Scientist: The target is a Rieske (2Fe-2S) domain-containing protein: MREGTGLPAVDLGTTEMLEPGTALLIPTETSGYQEDIGLFRAETGSYYALDDECPHEVASLSEGWIEGEEIECPLHSSRFCLPDGRVLCLPAVRDARTHRIEVREDRVLLYPGTAATRT

The starting design is an 84-residue minibinder: ARRRERRRRRRLLRYILAYIRAKLPRVFRRLRLHERLYRRHRRRDGRDPEELDIYLRDYERARRQYEKLRRMEARLIEELRRAR

Here is the predicted structure of the unmutated complex.
Amino acid sequence: MREGTGLPAVDLGTTEMLEPGTALLIPTETSGYQEDIGLFRAETGSYYALDDECPHEVASLSEGWIEGEEIECPLHSSRFCLPDGRVLCLPAVRDARTHRIEVREDRVLLYPGTAATRT
Amino acid sequence: ARRRERRRRRRLLRYILAYIRAKLPRVFRRLRLHERLYRRHRRRDGRDPEELDIYLRDYERARRQYEKLRRMEARLIEELRRAR
């Protein structure tokens, strides 16, 4: 299976651009990816990226609540693990798609379409 | 190379600030709602202490989210001023 899609990495800025526990929408115009991507800084300080659309319904995950390393969907409170996208509770039953984040020399790099974990 | 990178960085900072500013009214309204609910429930005779804790938790997390966005807004304004 080929990792990624050939899309170039996107330099999103320094690791301090978001407060821990906040999120940002990365639109398709910025990433080159076909779907909007949510960028999340967990309360632990780590950065993660998921498809912004909740897998269960039309809702924006970047508008939800970050607690620890989890994101709670704002509409029906499904929760997802930020590191790997795994669904943690109903009503969602599908994992959120991840996009790889790499922190290099204080820069946050997004790899759109490349899963956060290699297979 | 350096000039192109500076333009891209400024463009990203402006996007983030605009995004935060668009989000702030919704987050403020959510804070005001949870504050009202908590204050109303706190004053009720015969209130359930466990239920009151839920209202307090929701108010506190809404307040923290609002404060984080306000801090980010202030920092981004300053960063954009310096990036000119």

Where do they meet?

Colleague: The binder's two helices lie across target strands, loops and a short helical stretch. Helix 1 covers the target's hydrophobic L12, L24, L25 and P27 and reaches S62 and E63. Helix 2 follows the target from E16 to T22 and also meets its acidic E67 and E72. Both helices touch target W65. The structures, and whether a mutation strengthens, weakens or maintains binding, are computed rather than measured.

Scientist: What does Y19->F + R61->Q do to the starting design?

Colleague: It is computed to be unfavorable. Binder Y19 packs against target L24 and L25 and hydrogen-bonds to S62 and E63, while binder R61 rests on target W65 and forms salt bridges with E67 and E72. The mutant gives up a hydroxyl and a charge, but it cannot be placed reliably, and either change could be responsible.

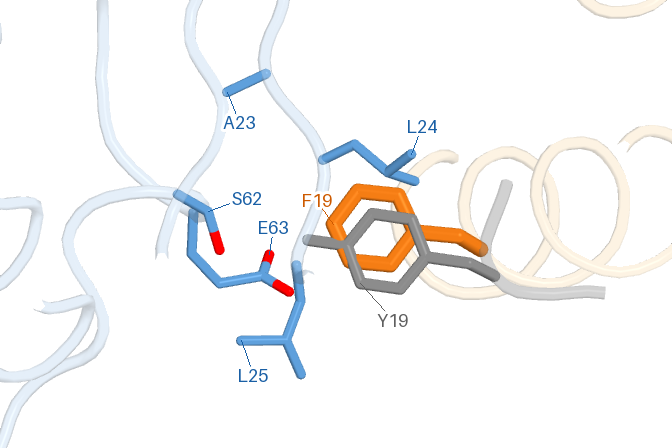
Y19->F near target L24, L25, S62 and E63, with the old side chain gray, the new one orange and target residues blue. Only one of the repeated predictions is pictured each time, with dashes for its possible hydrogen bonds; some don't hold up in repeat predictions, and the text doesn't count them.

Scientist: And A62->Q, in helix 2?

Colleague: That is also computed to be unfavorable. Binder A62 only grazes target W65. Glutamine might crowd that spot, though the mutant has no dependable model to show it.

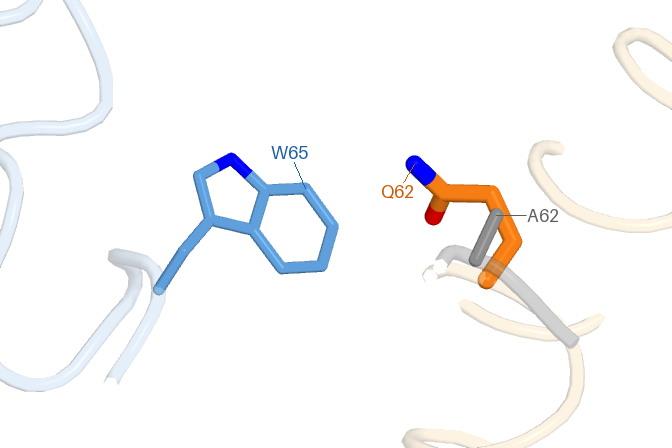
A62->Q beside target W65.

Scientist: What about R8->Y + L12->K, in helix 1?

Colleague: The pair is computed to be strongly unfavorable. Binder R8 brushes target V10 and D11, and binder L12 packs against the target's own L12. The new contacts are uncertain. Putting a charge into a hydrophobic contact is a plausible cost, but the tyrosine may contribute.

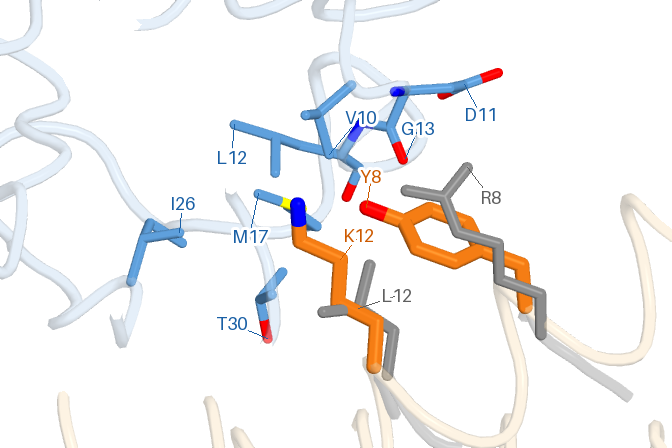
R8->Y + L12->K laid onto the earlier design's pose, near target V10, D11 and L12.

Scientist: How does K23->R fare?

Colleague: It is computed to be about neutral, so the starting design remains the running best. Arginine loses the lysine's hydrogen bond to the backbone of target S62 but still lies against E63, suggesting that this bond is dispensable.

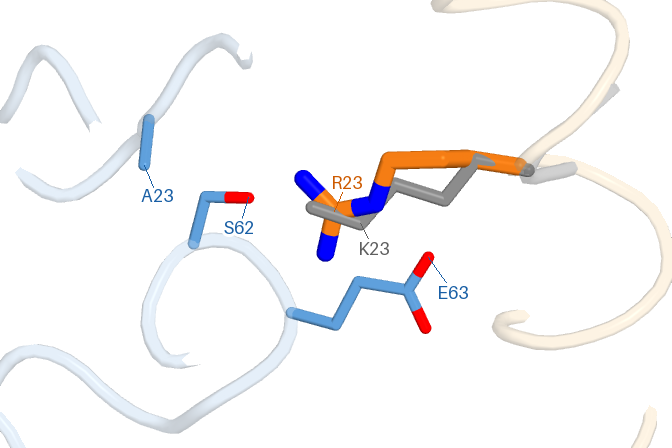
K23->R near target A23, S62 and E63.

Scientist: What happens with R26->H + R30->I?

Colleague: Together they are computed to be unfavorable. In helix 1, R26 forms a salt bridge with target E63, and R30 leans on target W65. The shorter, largely uncharged replacements may serve this acidic edge less well, but the mutant's placement is unresolved.

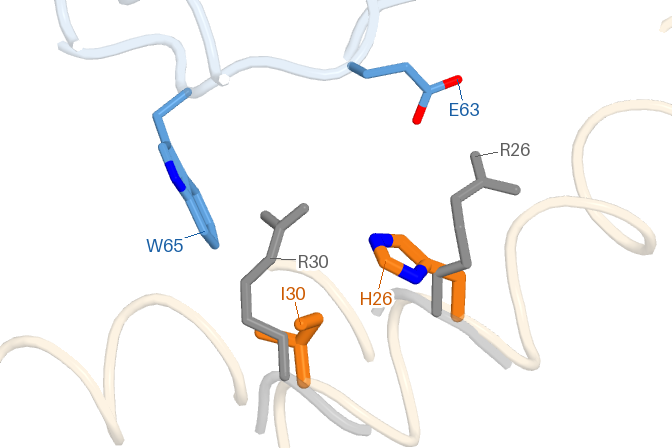
R26->H + R30->I near target E63 and W65.

Scientist: And R61->Y + M72->E?

Colleague: This mutant is computed to be highly unfavorable, with no trustworthy bound arrangement. Tyrosine cannot replace the salt bridges of binder R61. Binder M72 packs against target L18, E19 and T22, so glutamate there would bring one acid near another. Both changes could hurt.

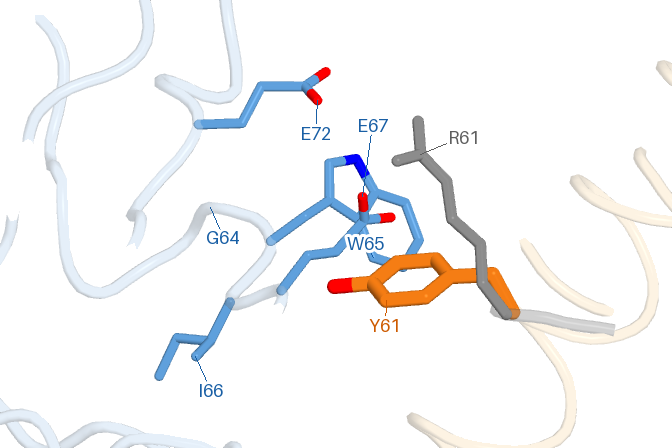
R61->Y laid onto the earlier design's pose, near target W65, E67 and E72.

Scientist: What does L13->R do?

Colleague: It is computed to be favorable and becomes the running best. Neither side chain holds a steady contact with the target from this helix 1 position. Elsewhere, binder R9 gains a salt bridge with target D11 but also approaches target R107, binder E5 approaches target D11, and binder R75 loses its hydrogen bond to the backbone of target M17. These mixed shifts do not explain the gain.

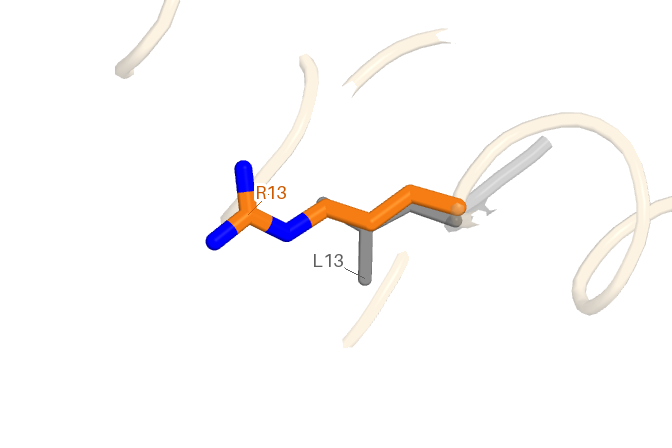
L13->R, with no target residue close enough to draw.

Scientist: On that background, what about R9->E + I16->V?

Colleague: The pair is computed to be favorable, and both are carried forward. Binder position 9 trades its salt bridge with target D11 for one with R107, turning a like-charge neighbor into a partner. Binder V16 keeps the contact with target L24 and adds M17. Among other shifts, binder R75 regains its bond to target M17, and binder Y19 loses its bond to target E63. The charge reversal is an appealing explanation, but this mutant does not isolate it.

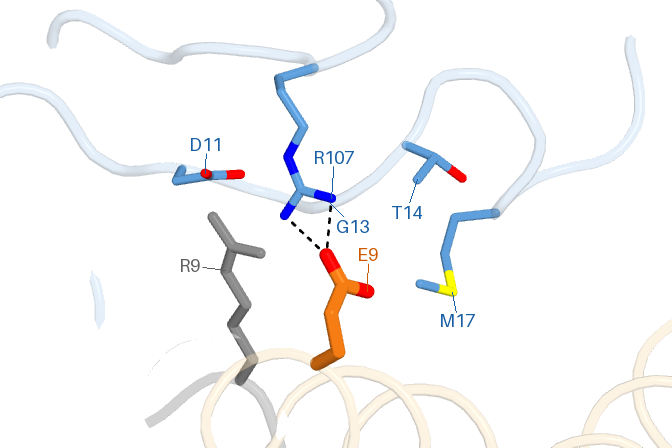
R9->E near target D11, M17 and R107.

Scientist: How about R30->M + R61->H?

Colleague: That is computed to be strongly unfavorable. Both arginines lie against target W65, with binder R30 now hydrogen-bonding to the backbone of target E63 and binder R61 pairing with target E67 and E72. Those polar contacts are probably lost, although no clear pose emerges.

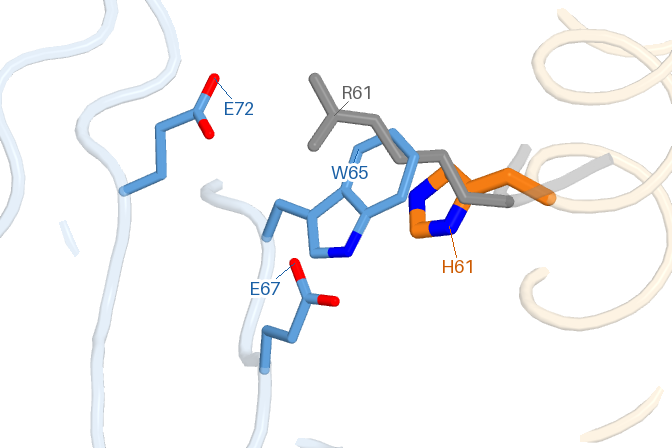
R61->H near target W65, E67 and E72.

Scientist: And K23->G?

Colleague: Glycine is computed to be unfavorable. The bond to target S62 disappears and the position loses steady contact, though binder R26 gains packing against target E63. Since arginine loses the same bond harmlessly, the likelier cost is the missing long side chain or glycine's tendency to loosen a helix.

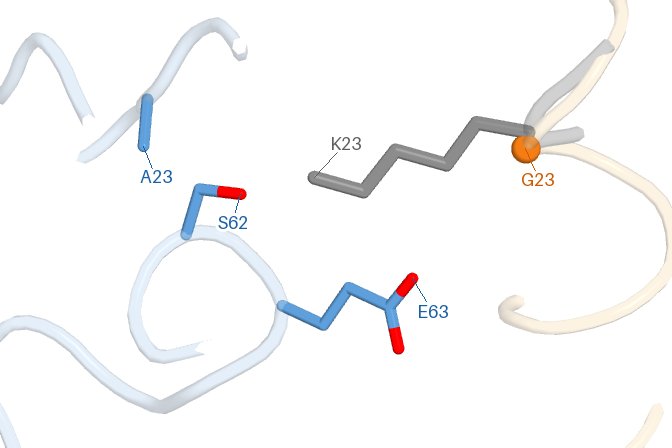
K23->G near target A23, S62 and E63.

Scientist: What comes of Y15->F + R30->H?

Colleague: The computed effect is very unfavorable. Binder Y15 packs against target L24 and hydrogen-bonds to the L25 backbone, whereas phenylalanine, lacking the hydroxyl, rests on target P27. Binder H30 still touches target W65 but loses the bond to the E63 backbone, and binder R71 leaves target E19. The lost hydrogen bonds may be the cost, in unknown shares.

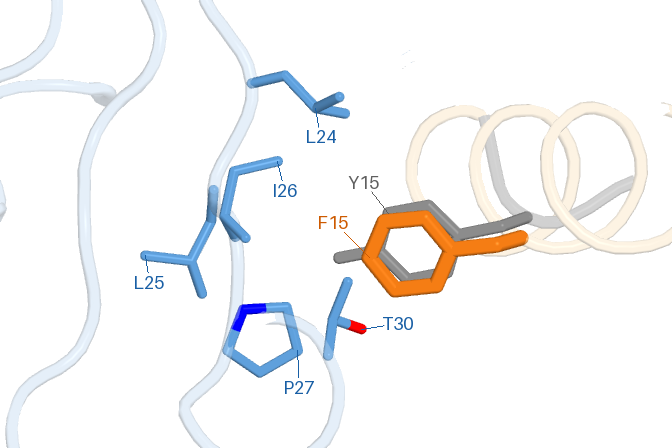
Y15->F near target L24, L25 and P27.

Scientist: What about V16->E + K68->V?

Colleague: It is computed to be strongly unfavorable, and the binder's position becomes uncertain. Glutamate would put a charge against the hydrophobic M17 and L24 of the target. In helix 2, K68 touches target T22 and hydrogen-bonds to the P20 backbone, a bond that valine's side chain cannot make.

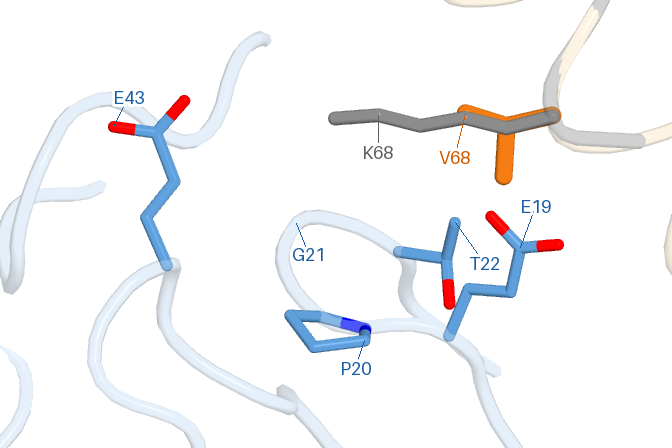
K68->V laid onto the earlier design's pose, near target E19, P20 and T22.

Scientist: And R61->H by itself?

Colleague: Even alone, it is computed to be highly unfavorable. Histidine still packs against target W65, but the salt bridges with E67 and E72 vanish. Binder R30 and R71 also lose contacts, while binder Y19 gains a bond to target S62. This suggests that position 61 needs arginine's charge and reach beyond simple packing.

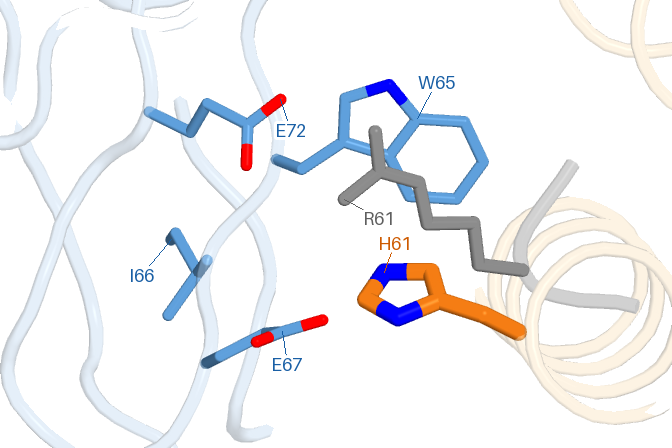
R61->H beside target W65, I66, E67 and E72.

Scientist: What does R7->E + A83->L do?

Colleague: This mutant is computed to be favorable and takes over as the running best. The positions lie near opposite ends of the binder chain, and neither touches the target consistently before or after, so contacts offer no explanation.

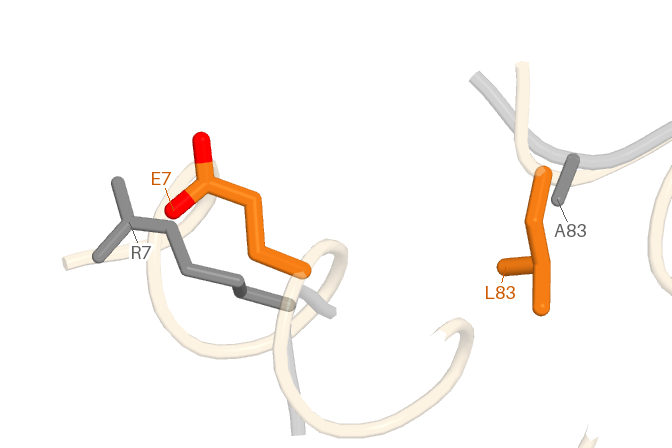
R7->E + A83->L, with no target residue near enough to show.

Scientist: How does Y19->F + A62->M compare?

Colleague: It is computed to be unfavorable. Binder position 19 keeps its packing with target L24 and L25, as does binder position 62 with target W65. Only the contact between binder R71 and target E19 drops away, leaving the cause unclear.

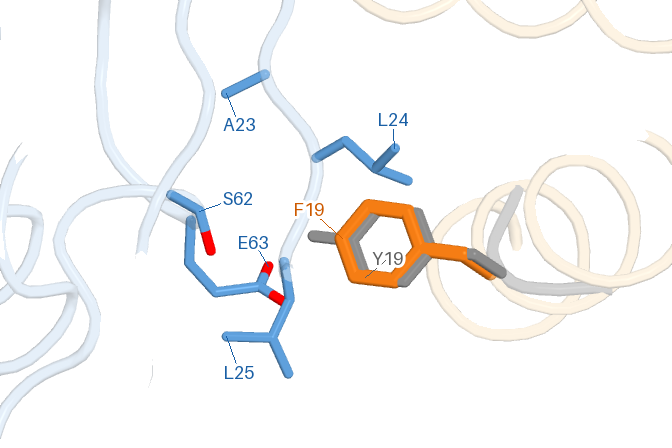
Y19->F near target L24, L25, S62 and E63.

Scientist: And V16->I + K68->A?

Colleague: The combination is computed to be unfavorable. Isoleucine touches target M17 and L24 just as valine does. Alanine keeps a contact with target E19 but loses T22 and the bond to the P20 backbone. That makes the shortened lysine the likelier cause, despite a new salt bridge between binder R75 and target E19.

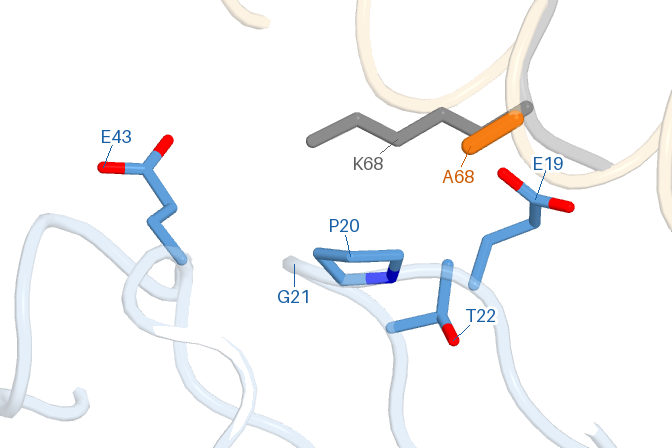
K68->A near target E19, P20 and T22.

Scientist: What about E9->R?

Colleague: The reversion is computed to be strongly unfavorable. A salt bridge with target R107 becomes a meeting of positive charges. Binder V16 and R75 also lose contacts with target M17, and binder R71 with target E19. As a single mutation, it supports the inference that charge matching matters here.

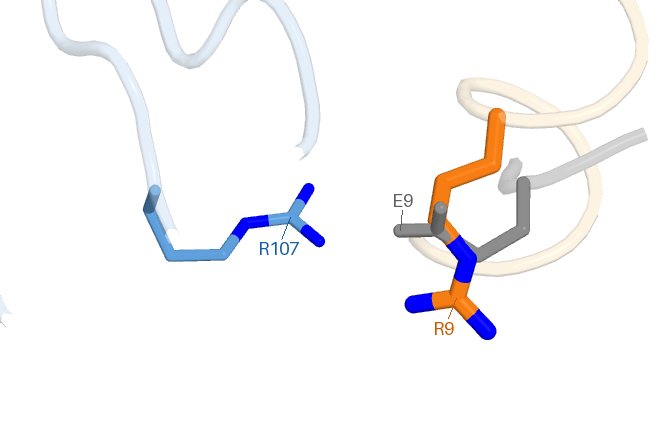
E9->R beside target R107.

Scientist: What happens with R30->Y + Q65->M?

Colleague: They are computed to be favorable, and both join the running best. Binder Y30 packs against target W65 as the arginine does, while binder M65 settles against that ring where glutamine only skims it. Aromatic and flexible nonpolar side chains plausibly suit a tryptophan, though neither mutation can take sole credit.

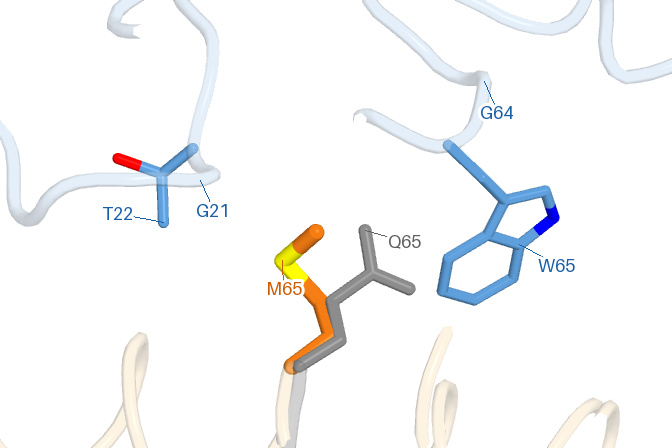
Q65->M near target G21, T22, G64 and W65.

Scientist: And F28->R + H41->Y?

Colleague: The computed effect is roughly neutral, so they are not kept. Neither helix 1 position has a lasting target contact before or after.

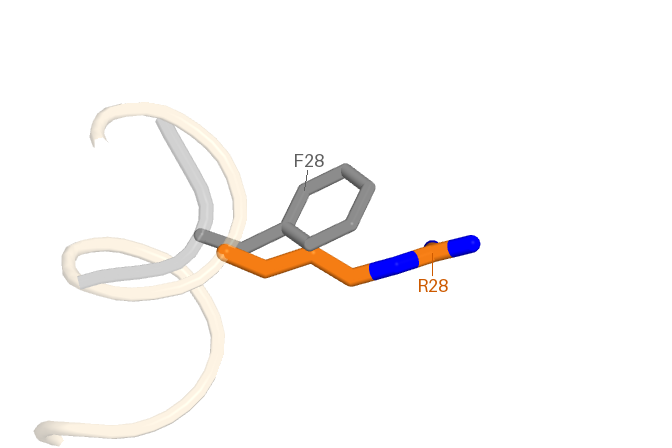
F28->R, with no target residue close enough to draw.

Scientist: Which design is best overall?

Colleague: The one carrying R7->E + R9->E + L13->R + I16->V + R30->Y + Q65->M + A83->L, which is computed to be far more favorable than the start and has a confidently predicted interface.

Its sequence is: ARRRERERERRLRRYVLAYIRAKLPRVFRYLRLHERLYRRHRRRDGRDPEELDIYLRDYERARRMYEKLRRMEARLIEELRRLR

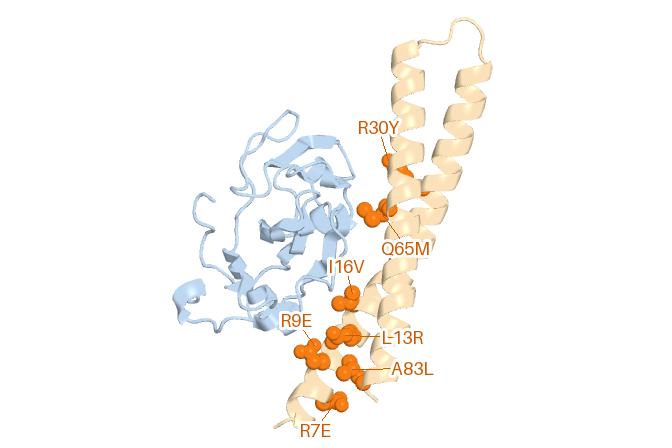
The final complex, with the target pale blue, the binder pale orange and side chains that differ from the start as orange spheres.

Scientist: So what does this target want from a binder?

Colleague: The predictions favor matched charges, most clearly glutamate at binder position 9 facing target R107, and arginine at binder position 61 reaching target E67 and E72. They also favor nonpolar cover, with binder L12 and V16 on target L12, M17 and L24, and binder Y30 and M65 around target W65.

Paired mutations give less direct support for keeping the binder's tyrosines Y15 and Y19 along the target's L24 and L25 strand, binder R26 beside target E63, and the long binder side chains K68 and M72 along the target's L18 to T22 stretch. Binder position 23 accepts lysine or arginine, and position 62 does best as alanine among the residues tried.

The predictions argue against arginine at binder position 9, glycine at 23 and the loss of arginine at 61, and probably against charges at the packing positions 12, 16 and 72.